User: How can a nanobody grip a site where greasy leucine and phenylalanine side chains lie among both acids and bases? The target is RNA polymerase subunit sigma-24 from Verrucomicrobiota.

Target: MAVLHAPNEKDEHFAETAWSVVIAAGAATPARAHAAMAELCSIYWRPIYAYLRRSGYDTHDAEDLTQSFFQHLLENETLRRASRERGRFRNFLLGALKLCLADEQARRHTLKRGGGAQFISTDELEAEELHHLRAGHEASPDKILDARWAGVLLDRALSKVRAEFSGEGRADTFEALSPFLAGEKPEVSYRDVAEKTGLSLGAVKTHIHRLRGQFATAVRREILQTVSAPHEVDDELRHLRGAFTHLGQQQTI

Starting nanobody: DVQLVESGGGLVQPGGSLRLSCAASGFTSSTLTMGWFRQAPGKEREFIGAIRLSAGSTFYAVSVKGRFTISRDNSKNTLYLQMNSLRPEDTAVYYCAASDYYYTFYEEDIRYWGQGTLVTVSS

The predicted pose of the binder on its target:
């Protein structure tokens, strides 16, 4: 069977992803699991914050809940539970967040003596989700998470490719070519790039094609960081396809 | 530091047009996207549209697509919002914003905000 990505070097590089370290080390080596989870949390703070804001929490409460949630993820009991996971980090994260919000809602109902304001429960979120779908392009908190997750993956991939060019002394070349990673047609022409870089028009086309390939590879590597095994990358891409299409990446990924 | 100052707000009749300006200074290499939000009285701040600075490409909220246009001047120090076919529901404070993210322009990701300019659409 032909694989979508032919391995150039054995799969041992993929076995050392941050999520795979959490899964493998969580019960046995808590310090390694803690460090790997902290790295993932620092990368994916904003999708969680956005989820909370869309769920009805104001700026202050969403910030506090996001911080409390990530502190909870770093607890040894949570890391041990994570070590039994077989799914993607995104799924673990969303599941853990929904449990955390249910507990928070229960605590706030216990304290409701102080006021009439209430937080949206998981059941109320589902009802509001249906209303948002009927009102057009507005999406449920889960779809907002997917969109923000996809955005983080794309921006990290871009940053990595930019860093590679900079490390080779080619930062100006990257900046001249990067408009062609936007997804929609840029207002920069191939001729504009040729003038800026000194390349022929044919060379510009070749460089853009190569850059798009480098970017697609970088996106797949970012996804790899969040799955438990390399073969899951295509399933994650399929799940996020709608979000990537919305961000203009349907052909490049 | 990036500083953003909006101007051009005012009173306009339904069906009219107005152009807002955002004077920008202090850009860094990390500033990738600029755009506009608005906030009507008693409502959440909502996305209007954005431009990716390096590519010049724009994207808009469905509610304003076809009526509003984002552009920059040749110096690239000023962002414009051309608003046509204005409706009473376009009444809001309009905010210029700048982001370090290339692919998205979400309110919670905005690093720099202007102070806002009021647009009132009424007969």

Expert: It has to cover nonpolar surface without stranding charges away from water or a partner. The starting design sets CDR3 against the target's helices and CDR2 mainly against a loop. All structures and outcomes here are a model's predictions, plausible but unconfirmed by measurement. Numbering is sequential along each chain, and each mutant is made from and compared with the incumbent, the best design so far.

User: What does Y102→K + Y103→S do in CDR3?

Expert: Predicted binding is far weaker. Binder Y102 lay against target L158 and A182, and Y103 against target L154, D155, L158 and F215. The mutant cannot be placed reliably. Lost nonpolar cover is a likely cause, though neither mutation can be blamed alone.

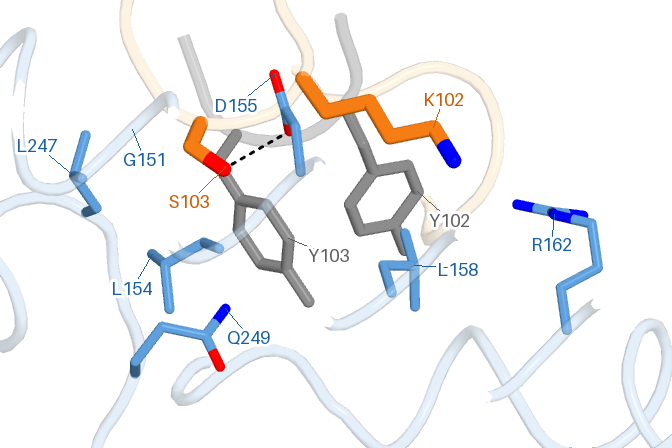
Y102→K + Y103→S near target L154, D155 and L158, with old side chains gray, new ones orange and target residues blue. Only one of the repeated predictions is pictured each time, with dashes for its possible hydrogen bonds; the text follows the consensus of the predictions, so the two can differ.

User: And A55→S in CDR2?

Expert: Predicted affinity is lower. Alanine touched target P179 and P186 and shared a backbone hydrogen bond with E187. With serine, the binder shifts and this residue keeps only P179, suggesting little room for a hydroxyl.

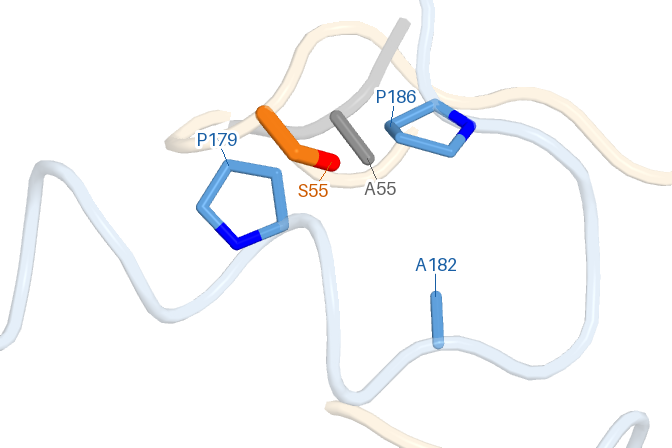
A55→S beside target P179, A182 and P186.

User: What about Y103→R + Y106→R in CDR3?

Expert: The pair is predicted to be very harmful, leaving no dependable binding arrangement. One arginine replaces the ring on the target's hydrophobic patch, the other a ring against target R148. Charge burial, repulsion or both could be responsible.

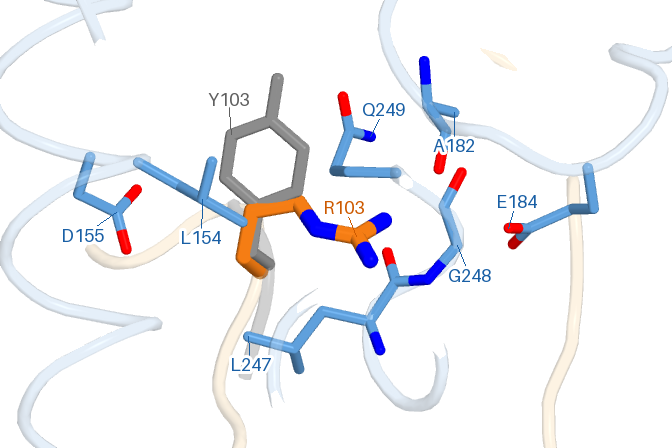
Y103→R, overlaid on the incumbent's pose, near target L154, D155 and A182.

User: How does Y101→D fare in the same loop?

Expert: It is predicted to destabilize the complex greatly. Tyrosine hydrogen-bonded to target R46 and rested against both R46 and D155. No convincing pose emerges for aspartate, perhaps because target D155 repels it.

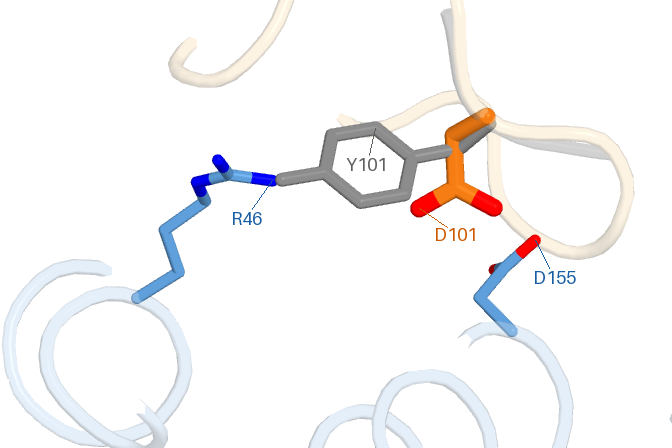
Y101→D, overlaid on the incumbent's pose, with target R46 and D155.

User: And Y101→K?

Expert: Predicted affinity is higher, and this becomes the incumbent. Lysine gives up target R46 but stays against D155, where its positive charge plausibly suits, although no salt bridge appears. As the pose adjusts, binder Y102 hydrogen-bonds to the target's S178 backbone, Y103 rests on target L181, and T104 meets target G151.

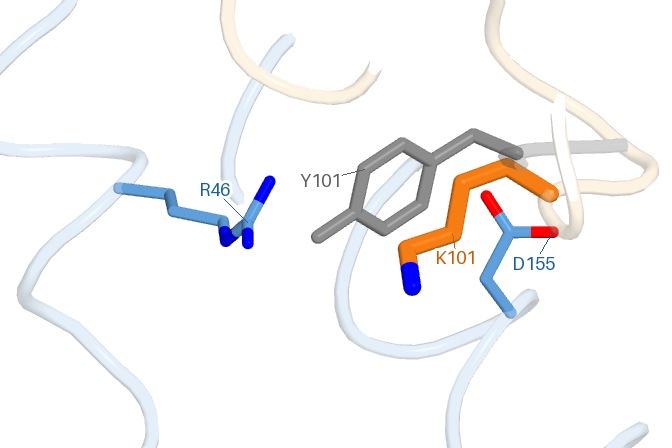
Y101→K with target R46 and D155.

User: What happens with A55→G?

Expert: Predicted binding is stronger, so glycine is carried forward. It only grazes target P179, E187 and V188, whereas alanine pressed on P179 and bonded to the E187 backbone. However, binder R52 gains contact with target A182. Removing the methyl may let CDR2 settle more comfortably.

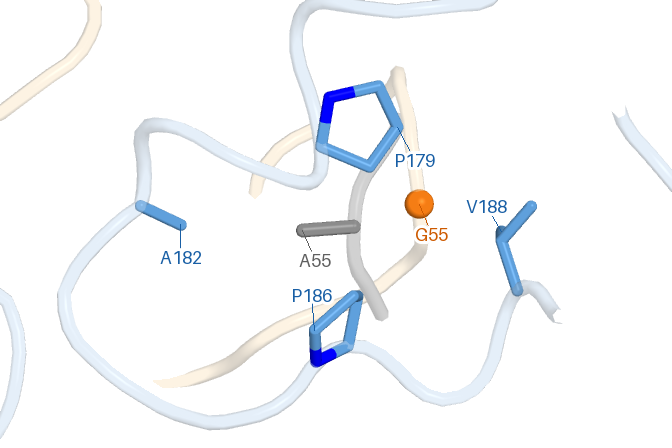
A55→G among target P179, A182, P186 and V188.

User: What about D100→L + Y103→L in CDR3?

Expert: Together they are predicted to stabilize the complex, and both join the incumbent. Position 100 has no lasting target contact before or after. Binder L103 nestles against target L154, L158, A182 and F215, giving up tyrosine's hydrogen bonds to D155 and L181.

The binder shifts: K101 forms a salt bridge with target D155, F59 meets target E184, and Y102 trades its hydrogen bonds and target A182 for target P179. Leucine may fit the patch better, but its contribution cannot be separated from that of replacing the aspartate.

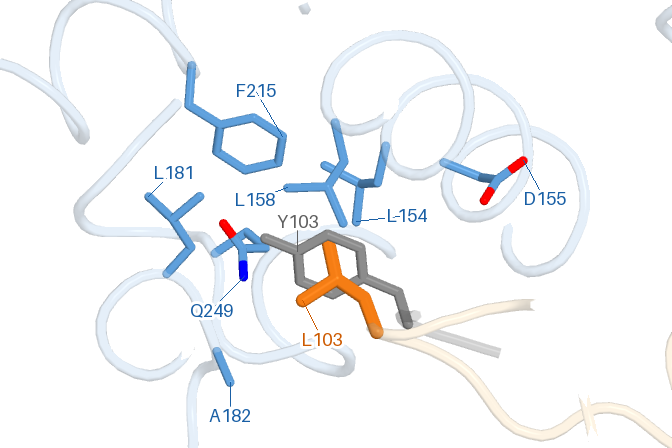
Y103→L with target L154, L158, A182 and F215.

User: How does G56→N in CDR2 compare?

Expert: It is predicted to be harmful, so glycine stays. Asparagine touches and hydrogen-bonds to target E187, which glycine hardly reached, while binder Y102 moves from target P179 to S178. These contacts do not clearly explain the loss, and an added hydrogen bond guarantees nothing.

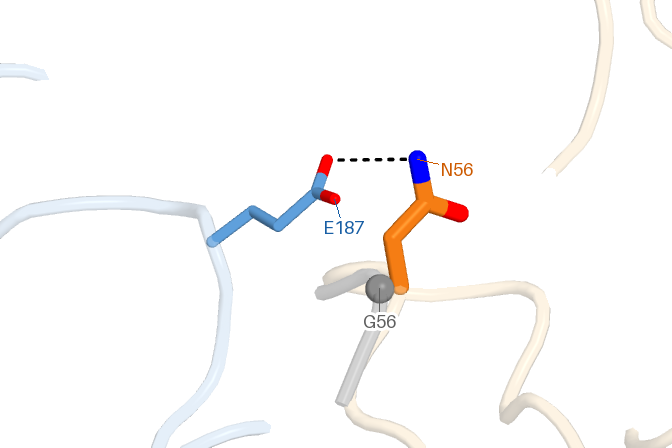
G56→N beside target E187.

User: And G56→E + F59→Y, both in CDR2?

Expert: Predicted affinity is much lower, with no trustworthy placement. Binder G56 was near target E187, and F59 lay on target E184. Another acid may be repelled here, but the tyrosine's role is unresolved.

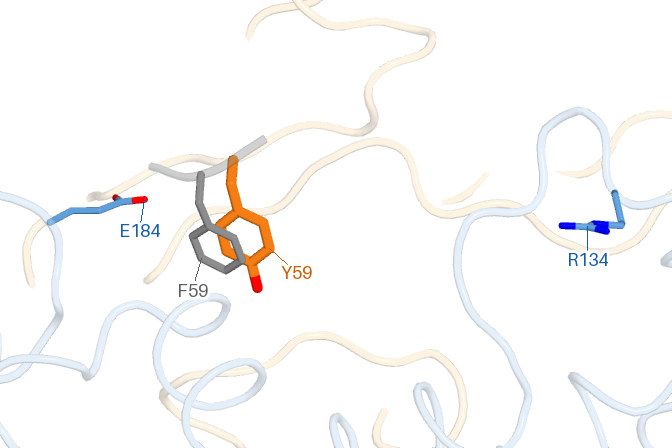
F59→Y with target R134 and E184.

User: What does S54→T do nearby?

Expert: It is predicted to be harmless but no improvement, so the incumbent stands. Serine's hydrogen bond to the target's E175 backbone gives way to threonine's contact with P179, apparently an even trade.

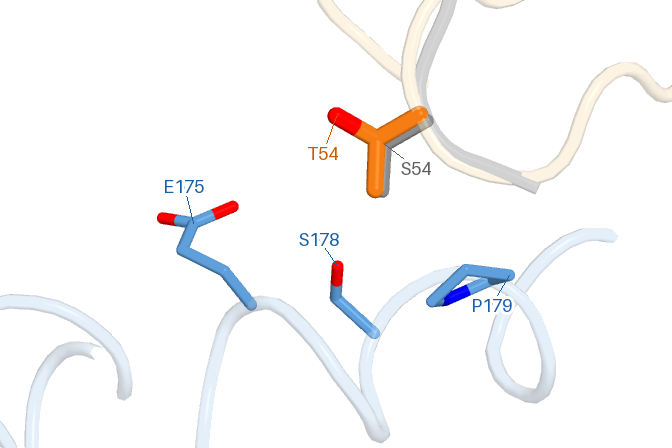
S54→T near target E175, S178 and P179.

User: What about L32→K + Y106→I, in CDR1 and CDR3?

Expert: Predicted binding is much weaker. Leucine only brushed target R162, and lysine finds no regular partner. Isoleucine keeps tyrosine's contact with target R148. Elsewhere, binder D109 approaches the like-charged target D155, framework E44 loses its salt bridge to target R53, and binder S54 loses its hydrogen bond. The damage may be indirect, and neither mutation is isolated.

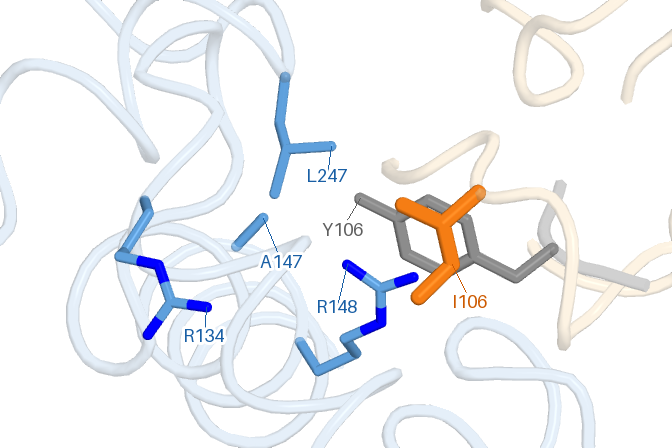
Y106→I near target A147, R148 and L247.

User: How does F59→N fare?

Expert: This is predicted to destabilize the complex severely. Phenylalanine rested on target E184, whereas asparagine bonds to the backbone of target Q250 and T252. The repositioned binder engages that end of the chain, and its R52 loses target A182 and E184. The ring probably helps hold CDR2 in place.

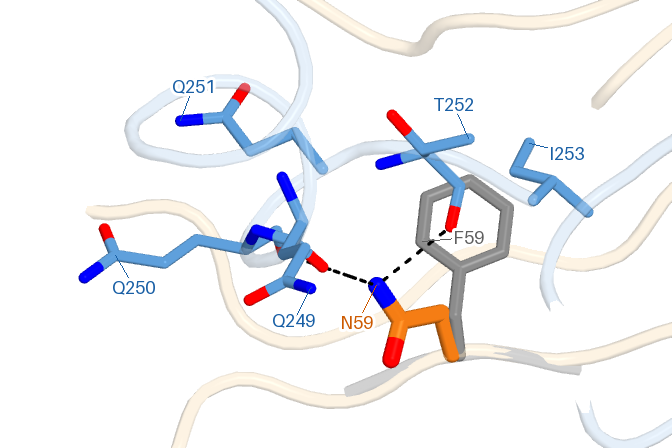
F59→N, with the old binder overlaid on the new pose, beside target Q250, Q251, T252 and I253.

User: And G55→S?

Expert: Predicted affinity is far lower. In the incumbent, glycine shares a backbone hydrogen bond with target E187, while the serine mutant has no reliable pose. Along with the alanine results, this suggests that smaller is better here.

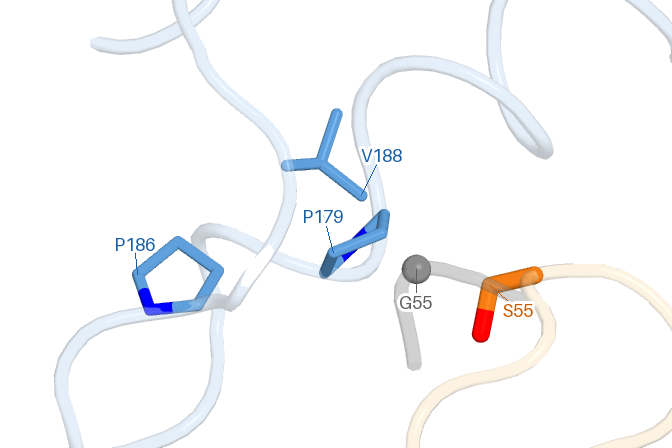
G55→S among target P179, P186 and V188.

User: What happens with S57→H in CDR2?

Expert: The mutation is predicted to be very harmful. Histidine keeps serine's contact with target E184 and adds a hydrogen bond, but the binder moves. Its R52, G55 and F59 lose their hold on target A182, E187 and E184 respectively, so the larger ring seems to dislodge its neighbors.

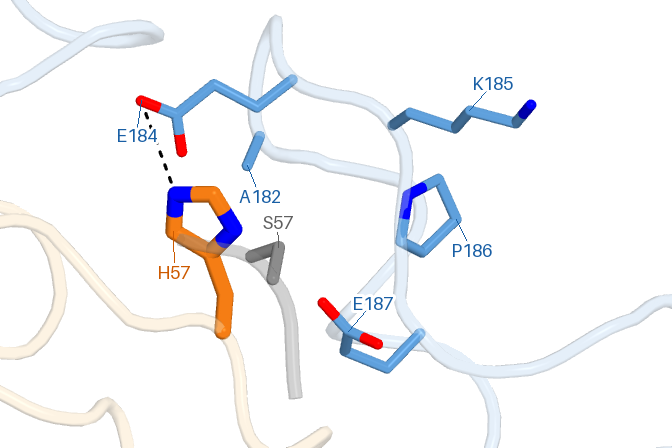
S57→H near target A182, E184 and E187.

User: What about L103→V?

Expert: Predicted binding is far weaker. Valine keeps target L154 and picks up D155, but loses L158, A182 and F215. In the altered pose, binder R52 also loses its salt bridge with target E184. Valine is probably too short to span the patch.

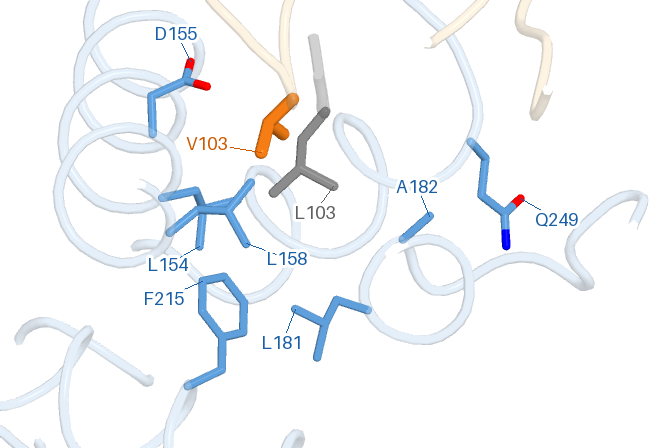
L103→V with target L154, D155, L158 and F215.

User: And F59→Y + K101→E?

Expert: The pair is predicted to destabilize the complex greatly, and no credible pose results. Binder F59 leaned on target E184, and K101 paired with target D155. Repulsion from D155 would agree with Y101→D, but F59→Y is never tested alone and may contribute.

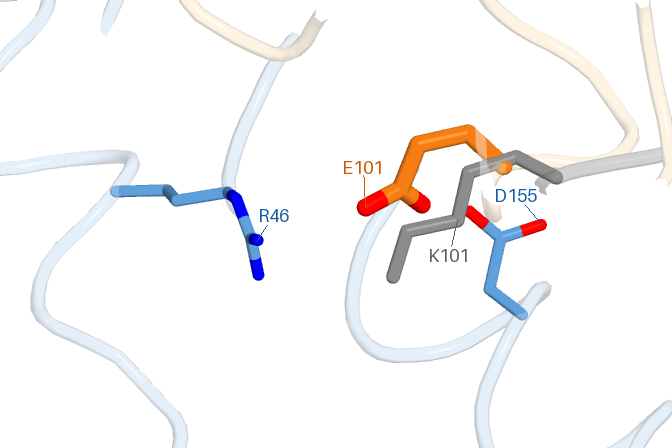
K101→E with target R46 and D155.

User: Which design is best overall, and what does this target want?

Expert: The best carries A55→G + D100→L + Y101→K + Y103→L, with a confidently modelled interface and much higher predicted affinity than the start.

Final nanobody: DVQLVESGGGLVQPGGSLRLSCAASGFTSSTLTMGWFRQAPGKEREFIGAIRLSGGSTFYAVSVKGRFTISRDNSKNTLYLQMNSLRPEDTAVYYCAASLKYLTFYEEDIRYWGQGTLVTVSS

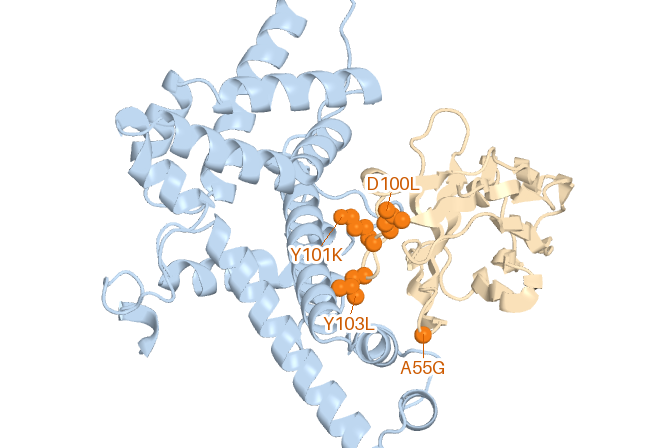
The final complex, with the target pale blue, the binder pale orange and side chains that differ from the start as orange spheres.

In CDR3, the predictions favor a nonpolar center bordered by matched charges. Binder position 103 suits a hydrophobic side chain long enough to reach target L154, L158 and F215, as leucine does, with Y102 covering target L158 and P179. Position 101 favors lysine opposite target D155. Binder E108, D109 and framework E44 pair with target R148, R46 and R53 respectively, though no mutation tests them directly.

In CDR2, the predictions favor a close fit: glycines at 55 and 56, a small residue at 57, and R52 and F59 against target E184. Position 54 accepts serine or threonine.

They disfavor an acid at 101, valine at 103, asparagine at 59 and added bulk from 55 to 57. Polar residues at 103 also look unfavorable, though only paired mutations support that. A new hydrogen bond appears to be a poor trade when it displaces the surrounding contacts.